The target is the head-tail adaptor protein from Jiella.

Target sequence: MAEAGLLNERIAFDEKVATQGEGGGTVSGFAEQFVVAARRRYLRGGEGVQAARLEGRQPVVLTIRRSSQSQGITPEWRARDARSGVVYEIRSVEPSEDRRDLDLLCEVENP

Starting minibinder sequence: HNFDEVTVVVRGRSIELRRTSKNDFEFASPASAPAFGGRRARIRGREERDEDGEPYLELLIRLLQ

Modelled complex:
């Protein structure tokens, strides 16, 4: 089945902010780098999926186009639904079979 | 603690930010803009406390337009 027409979600990718130098305190957070179309697929089945759900986490795969922007994503970044604000923790970044896409294994707290 | 001026690292570049109101910040210098492709940004910061009660600043930098 063709997958390109299923990139219907708007997902922001935020780089983790790091503190530099001495200051009055610690700074933490994220800086949005870009927003792209993505396919979201909730993972079902498998022992690891069941364990994550018992711990209150839902495994999700986000698929996006491979590009100069998306090649910079690392698991220290986060994904965020641009409309709802739902945050996905990125666990791994893998090229897809046809090398046109990246598959991001993520987790989100169960709704 | 004083989070009126902070320096952070994003994509290997130092970014200097200045607080403009309780939860709003701006780039403290024009040299910071290249880290975001010259785009305008909304910079929000909230003071929070960690598990030990120590204050920290939680930032969110969003790109505009």
């Amino acid at each position: 089945m063709a997958e390109a027409g299923l990139l219907n979600e708007r997902i922001a990718f935020d780089e983790k902010v790091a503190t530099q130098g001495e200051g009055g305190g610690t700074v933490s957070g994220f800086a949005e780098q870009f927003v792209v179309a993505a396919r979201r697929r909730y993972l079902r089945g498998g022992e690891g999926v069941q364990a994550a759900r018992l711990e209150g986490r839902q495994p999700v795969v986000l698929t996006i186009r491979r590009s100069s922007q998306s090649q910079g994503i690392t698991p220290e970044w986060r994904a965020r639904d641009a409309r709802s604000g739902v945050v996905y923790e990125i666990r791994s970044v893998e090229p897809s079979e046809d090398r046109r896409d990246l598959d991001l294994l993520c987790e989100v707290e169960n709704p | 603690h004083n989070f009126d001026e902070v320096t952070v690292v994003v994509r290997g570049r130092s970014i200097e930010l200045r607080r403009t109101s309780k939860n709003d910040f701006e780039f403290a210098s024009p040299a910071s803009a290249p880290a975001f492709g010259g785009r305008r940004a909304r910079i929000r910061g909230r003071e929070e406390r960690d598990e030990d009660g120590e204050p920290y600043l939680e930032l969110l930098i969003r790109l505009l337009q």

Nothing here was measured; all structures and effects on binding are computed predictions.

## Variant 1: position 57

With L to N at position 57 of the binder, affinity is estimated to be far lower than that of the starting design, which remains the current lead. L57, in the binder's fifth strand, makes backbone hydrogen bonds with target T26 and S28 and rests against V27. With asparagine, no reliable complex emerges, perhaps because a polar amide is a poor partner for valine.

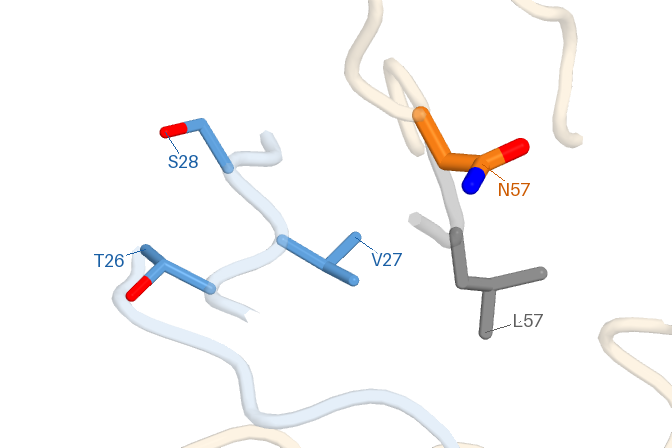
L to N at position 57 beside target T26, V27 and S28, with the old side chain gray, the new one orange and target residues blue. Throughout, dashed lines are the polar contacts of just the one model drawn; a bond that most other predictions lack is treated as absent in the text.

## Variant 2: positions 6 and 60

Introducing V to I at position 6 and L to Y at position 60 keeps predicted affinity about the same. Position 6 still touches target V27, while position 60 trades packing against target F30 for a hydrogen bond to R80. Neither mutation is kept.

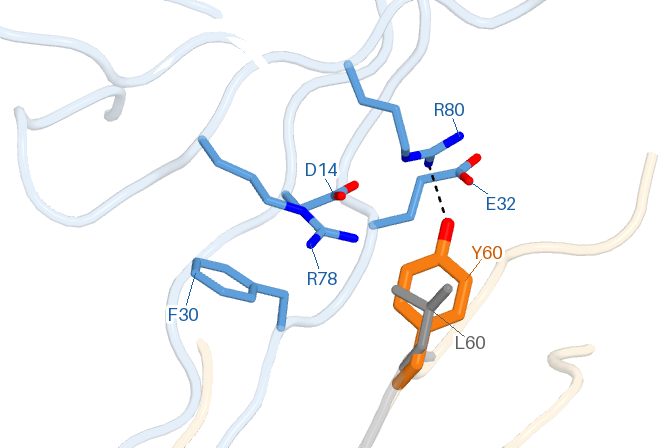
L to Y at position 60, near target F30, R78 and R80.

## Variant 3: positions 3 and 59

Introducing F to P at position 3 and L to K at position 59 is expected to lower binding sharply. In the current lead, F3 lies against target G25, and L59 touches target V27 while pairing with the backbone of S28 and F30. The variant cannot be placed confidently. A charge beside V27 may be costly, but either mutation could be responsible.

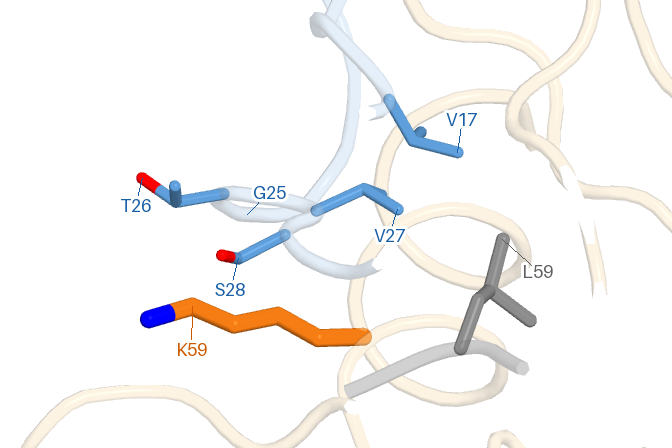
L to K at position 59, overlaid on the earlier pose, near target V17, V27 and S28.

## Variant 4: position 63

After L to M at position 63, the binder is predicted to hold the target about as tightly as the current lead does. Leucine meets target E32 and Q33, whereas methionine only grazes E32, suggesting that this packing contributes little. Leucine stays.

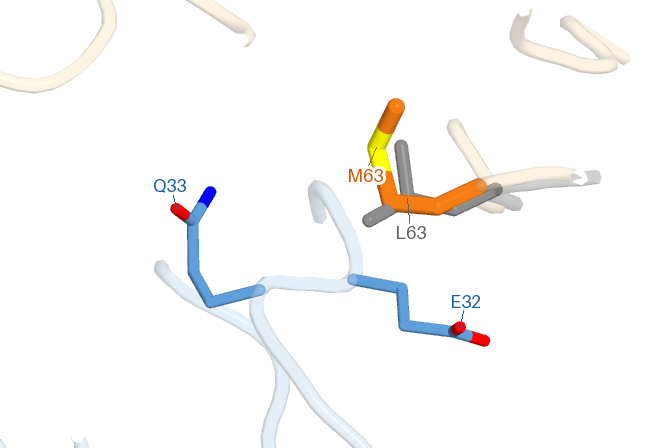
L to M at position 63, beside target E32 and Q33.

## Variant 5: position 7

The binder bearing T to V at position 7 is modelled to engage the target about as tightly as the current lead. These similarly shaped residues both lean on target Q20, so threonine's hydroxyl appears dispensable. The mutation is not adopted.

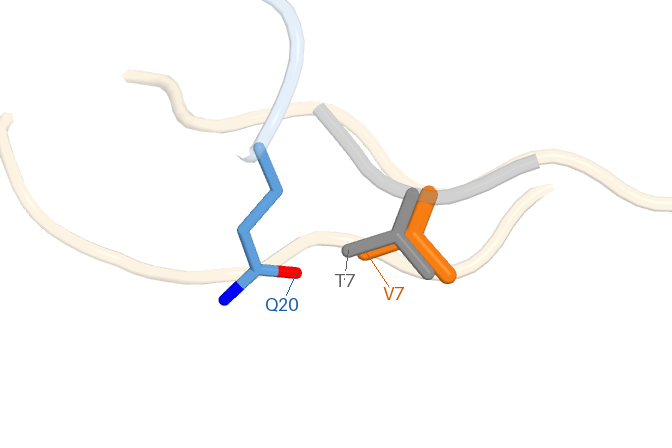
T to V at position 7, beside target Q20.

## Variant 6: positions 11 and 60

With R to N at position 11 and L to M at position 60, estimated affinity is higher than the current lead's. In a binder loop, N11 preserves arginine's backbone hydrogen bond to target E15 and its hydrogen bond to Q33, but gives up packing against both. M60, like leucine, rests on target F30. The contacts do not explain the gain, and neither mutation can be credited alone. This variant becomes the current lead.

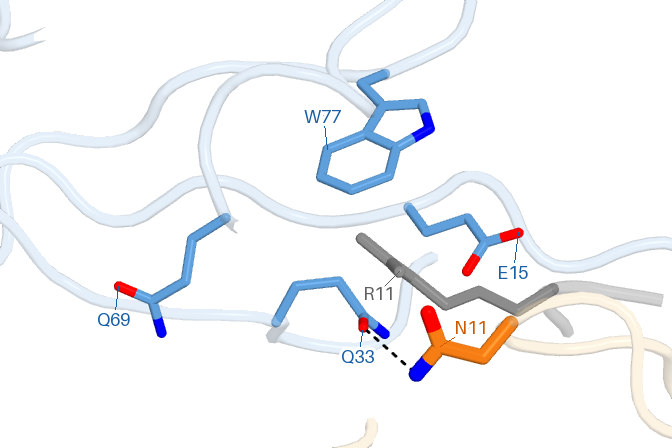
R to N at position 11, near target E15 and Q33.

## Variant 7: positions 10 and 63

Introducing V to F at position 10 and L to I at position 63 greatly lowers predicted affinity. V10, in the binder's first strand, sits against target A31, and L63 against target E32. The variant has no dependable bound arrangement. The bulky ring may not fit, though this pair alone cannot establish that.

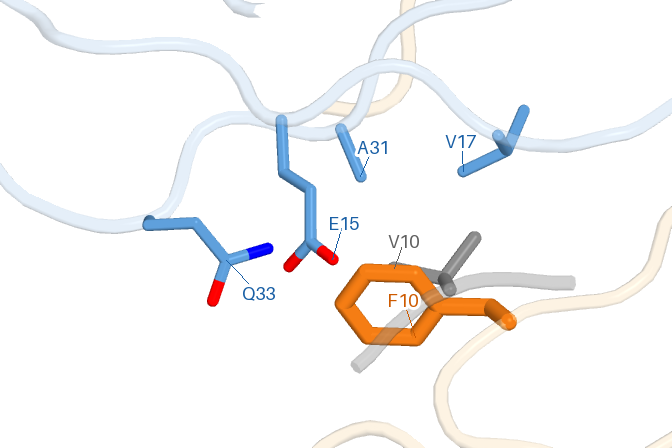
V to F at position 10, near target E15, V17 and A31.

## Variant 8: position 10

Introducing V to A at position 10 is expected to lower binding. Alanine loses valine's contact with target A31 and only brushes E15. It is probably too small to fill the space, and valine stays.

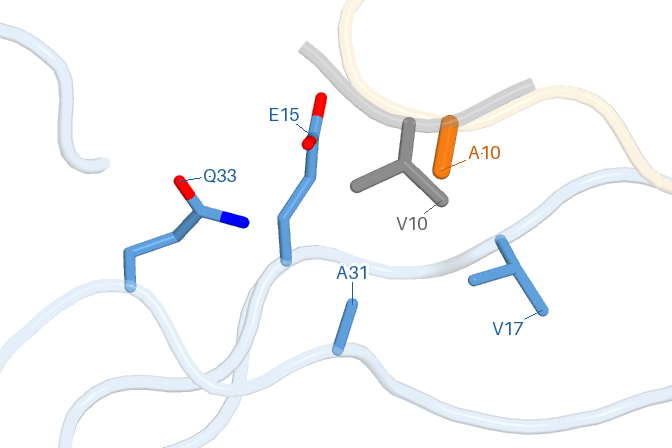
V to A at position 10, near target E15, V17 and A31.

## Variant 9: positions 57 and 63

After L to M at position 57 and L to F at position 63, the binder is predicted to hold on far more loosely than the current lead. M57 retains the backbone bonds but loses target V27, while F63 still meets target E32. Binder V8 also leaves V27, and N11 loses its bonds to target E15 and Q33. New contacts from binder H1 to target G25 and M60 to target D14 apparently cannot compensate. Poorer packing around V27 is a plausible cause, though the mutations are not separated.

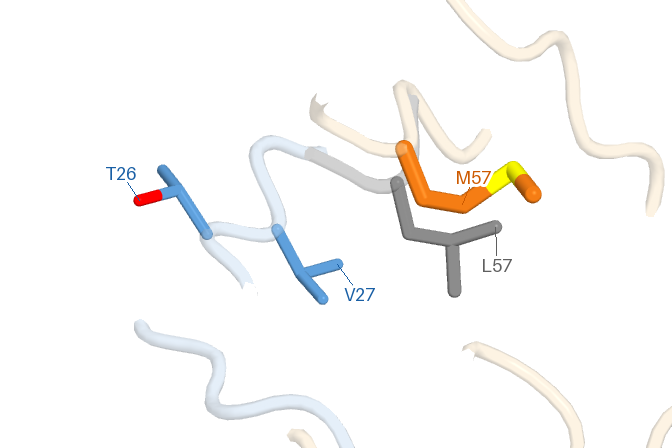
L to M at position 57, beside target T26 and V27.

## Variant 10: position 63

The binder bearing L to I at position 63 is modelled to engage about as tightly as the current lead, which is retained. Both residues contact target E32. Since this mutation is tolerated alone, phenylalanine at position 10 probably caused the loss in variant 7.

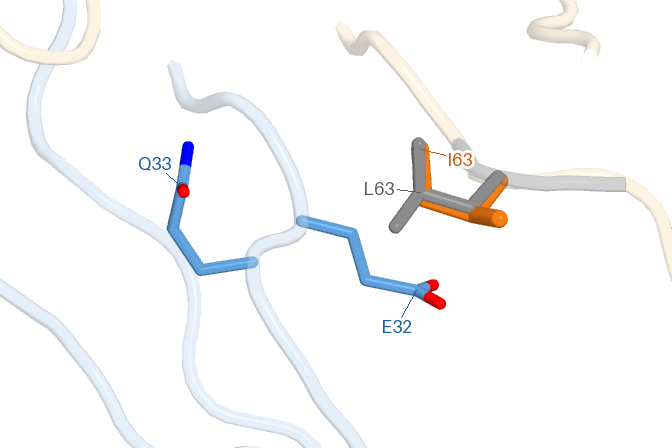
L to I at position 63, beside target E32 and Q33.

## Variant 11: position 57

With L to Y at position 57, estimated affinity falls far below the current lead's. Where leucine pairs with the target strand and covers V27, tyrosine yields no trustworthy complex. Its large, flat ring may be the wrong shape for this spot.

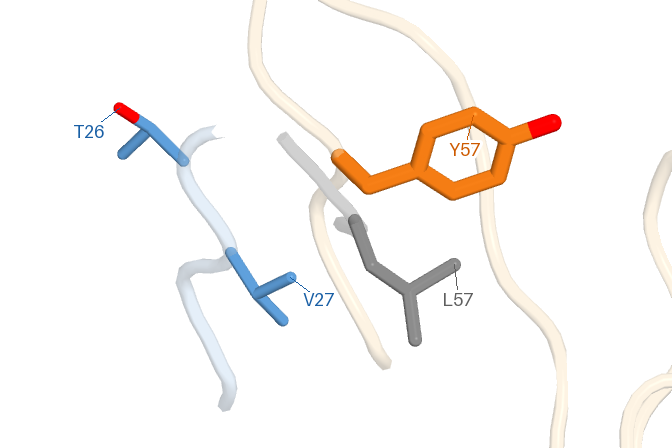
L to Y at position 57, beside target T26 and V27.

## Variant 12: position 3

Introducing F to P at position 3 alone greatly lowers predicted affinity. This loop residue leaves target G25 and only skims E22 and V27. Binder V8, V10 and N11 lose contacts with target V27, A31 and E15, respectively, although others appear, including a salt bridge from binder E58 to target R78. Removing the ring or constraining the backbone may shift the first strand. This mutation could explain variant 3 by itself, leaving lysine's effect there unresolved.

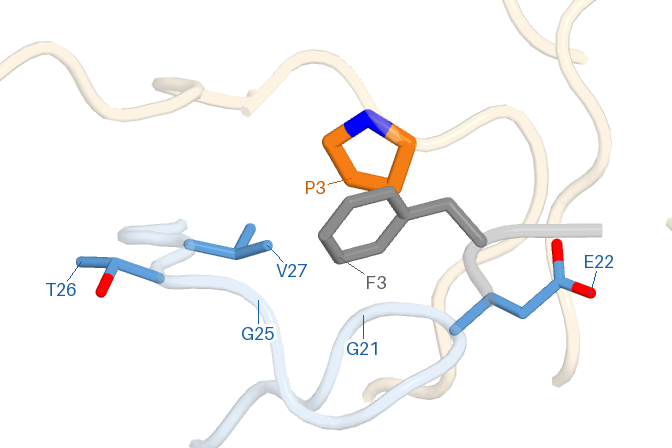
F to P at position 3, near target E22, G25 and V27.

## Variant 13: position 57

Introducing L to G at position 57 is expected to weaken binding severely. No convincing complex forms. Glycine has no side chain to offer target V27, and its flexibility may also loosen the strand pairing.

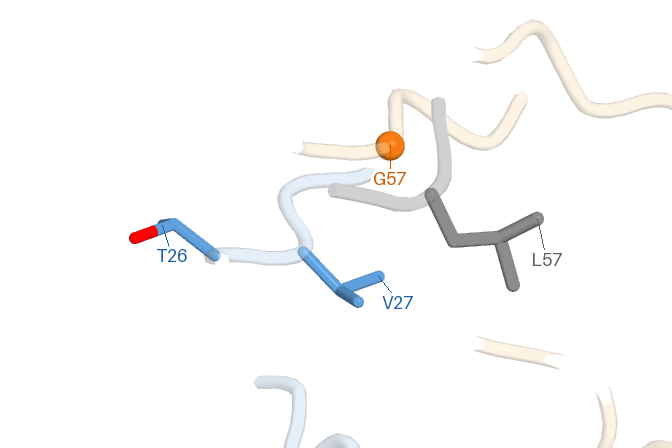
L to G at position 57, beside target T26 and V27.

## Variant 14: position 60

After M to E at position 60, the binder is predicted to hold on more tightly than the current lead. Packing against target F30 gives way to a salt bridge with R78, and binder R62 now rests on target R80, close to R78. A negative charge likely suits this arginine pair. The mutation is carried forward.

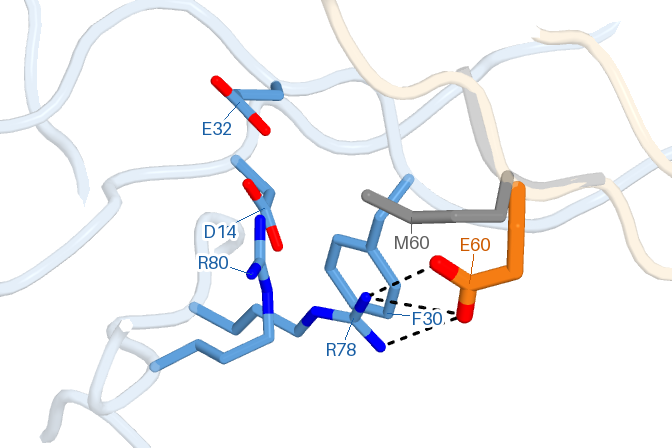
M to E at position 60, near target F30, R78 and R80.

## Variant 15: position 62

The binder bearing R to E at position 62 is modelled to engage less tightly than the current lead. Arginine sits near positive target R78 and R80, but glutamate finds a like charge of its own, target E32, and loses the packing on R80. Farther away, binder T7 and S14 lose contacts with target Q20, and V9 its backbone bond to target A18. The reversal seems to exchange one repulsion for another, and arginine stays.

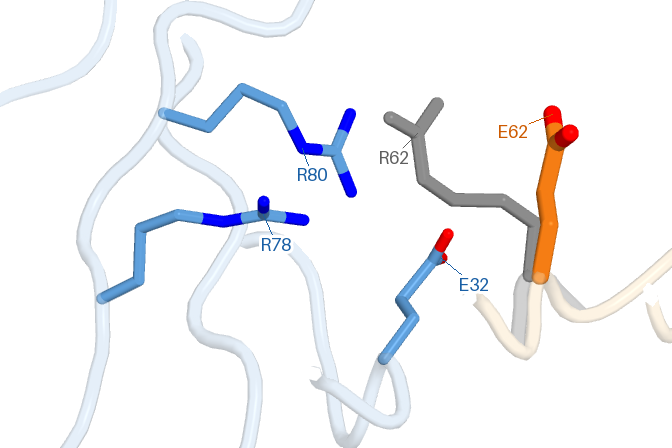
R to E at position 62, near target E32, R78 and R80.

## Variant 16: position 34

With P to A at position 34, estimated affinity is higher than the current lead's. Neither residue, in the binder's helix, makes steady contact with the target. However, binder R39 gains a hydrogen bond to target Q33, while F36 leaves target A31. Removing proline may let the helix and following loop settle differently. This variant becomes the current lead.

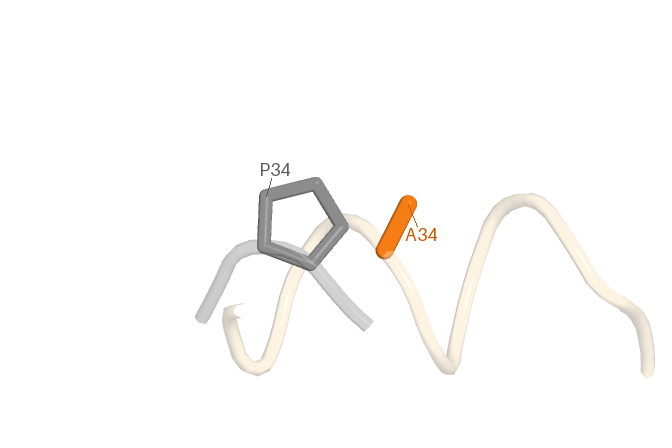
P to A at position 34, with no target residue near enough to draw.

## Variant 17: position 8

Introducing V to I at position 8 keeps predicted affinity about level. Isoleucine holds target V17 but loses V27, and binder T7 loses a backbone bond to target Q20. The contacts do not show why these losses are tolerated. Valine stays.

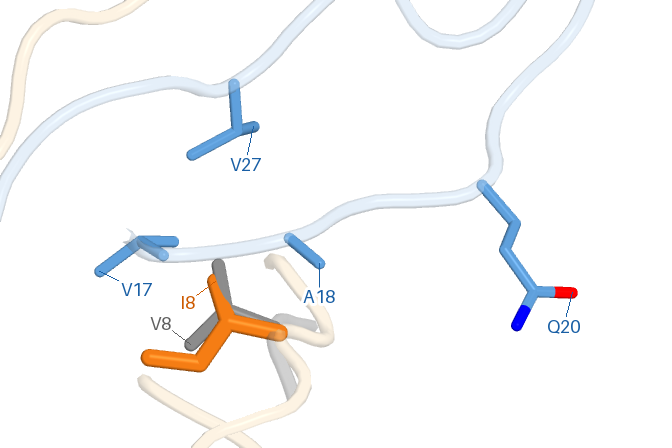
V to I at position 8, near target V17, Q20 and V27.

## Variant 18: position 14

Introducing S to D at position 14 is expected to leave binding intact. This second-strand residue loses its hydrogen bond to target Q20, and binder V9 stops touching Q20 too. Both contacts appear dispensable, but the mutation is not kept.

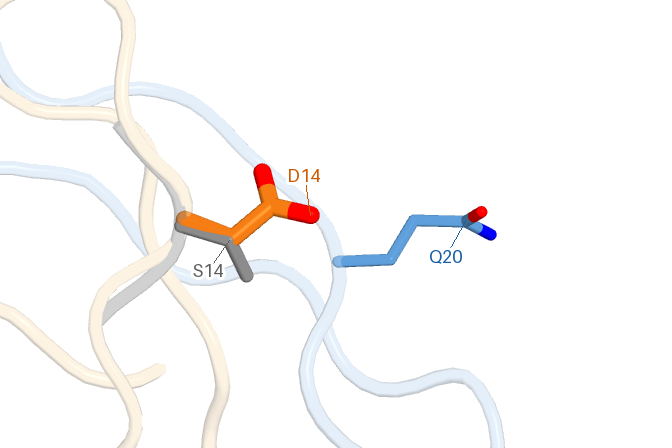
S to D at position 14, beside target Q20.

## Variant 19: position 3

After F to Y at position 3, the binder is predicted to hold on about as tightly as the current lead. Tyrosine still covers target G25 and adds a hydrogen bond to the backbone of T26, while binder Y56 gains contact with target S28. The shared ring may be what counts, and phenylalanine stays.

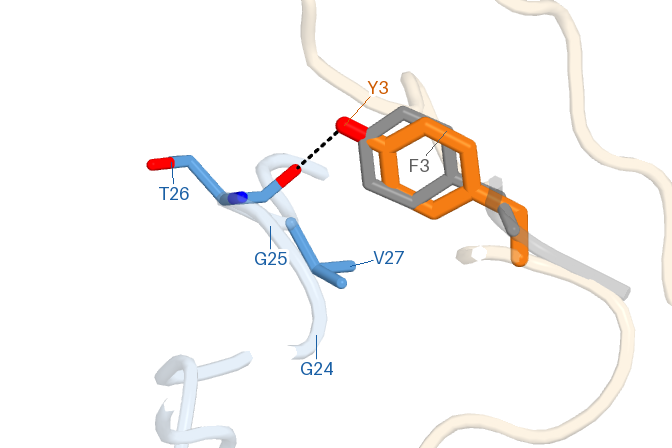
F to Y at position 3, near target G25 and T26.

## What the predictions favor

The best design is variant 16, with far better predicted binding than the start. It carries R to N at position 11, P to A at position 34 and, by way of methionine, L to E at position 60.

Final sequence: HNFDEVTVVVNGRSIELRRTSKNDFEFASPASAAAFGGRRARIRGREERDEDGEPYLELEIRLLQ

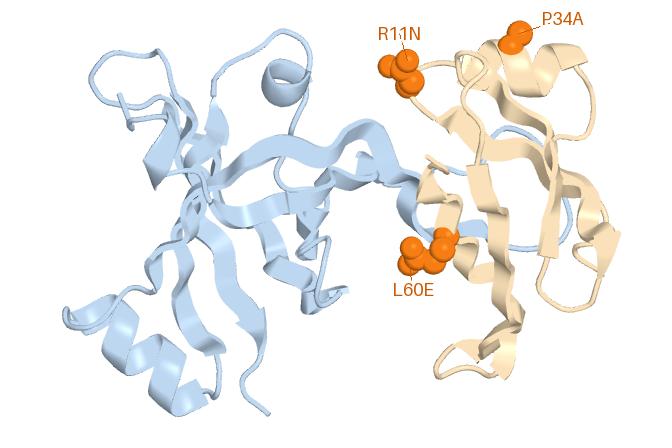
The final complex, with the target pale blue, the binder pale orange and side chains that differ from the start as orange spheres.

The predictions favor a binder that pairs its strands with the target's. Binder L57, L59 and I61 bond to the target backbone from T26 to E32, while T7 and V9 bond to target Q20 and A18. Nonpolar binder residues V6, V8, L57 and L59 surround target V27, and V10 and I61 cover target A31.

Among the binder residues tried, the predictions prefer leucine at 57, valine at 10, an aromatic ring at 3 and glutamate at 60, facing target R78. Alanine at 34 seems to help indirectly, while asparagine at 11 is supported only as part of a pair. Positions 6, 7, 8, 14 and 63 tolerate modest changes.

They argue against proline at 3, a much smaller or larger residue at 10, and a polar, aromatic or absent side chain at 57. They also disfavor glutamate at 62, where the target presents an acidic residue alongside its arginines.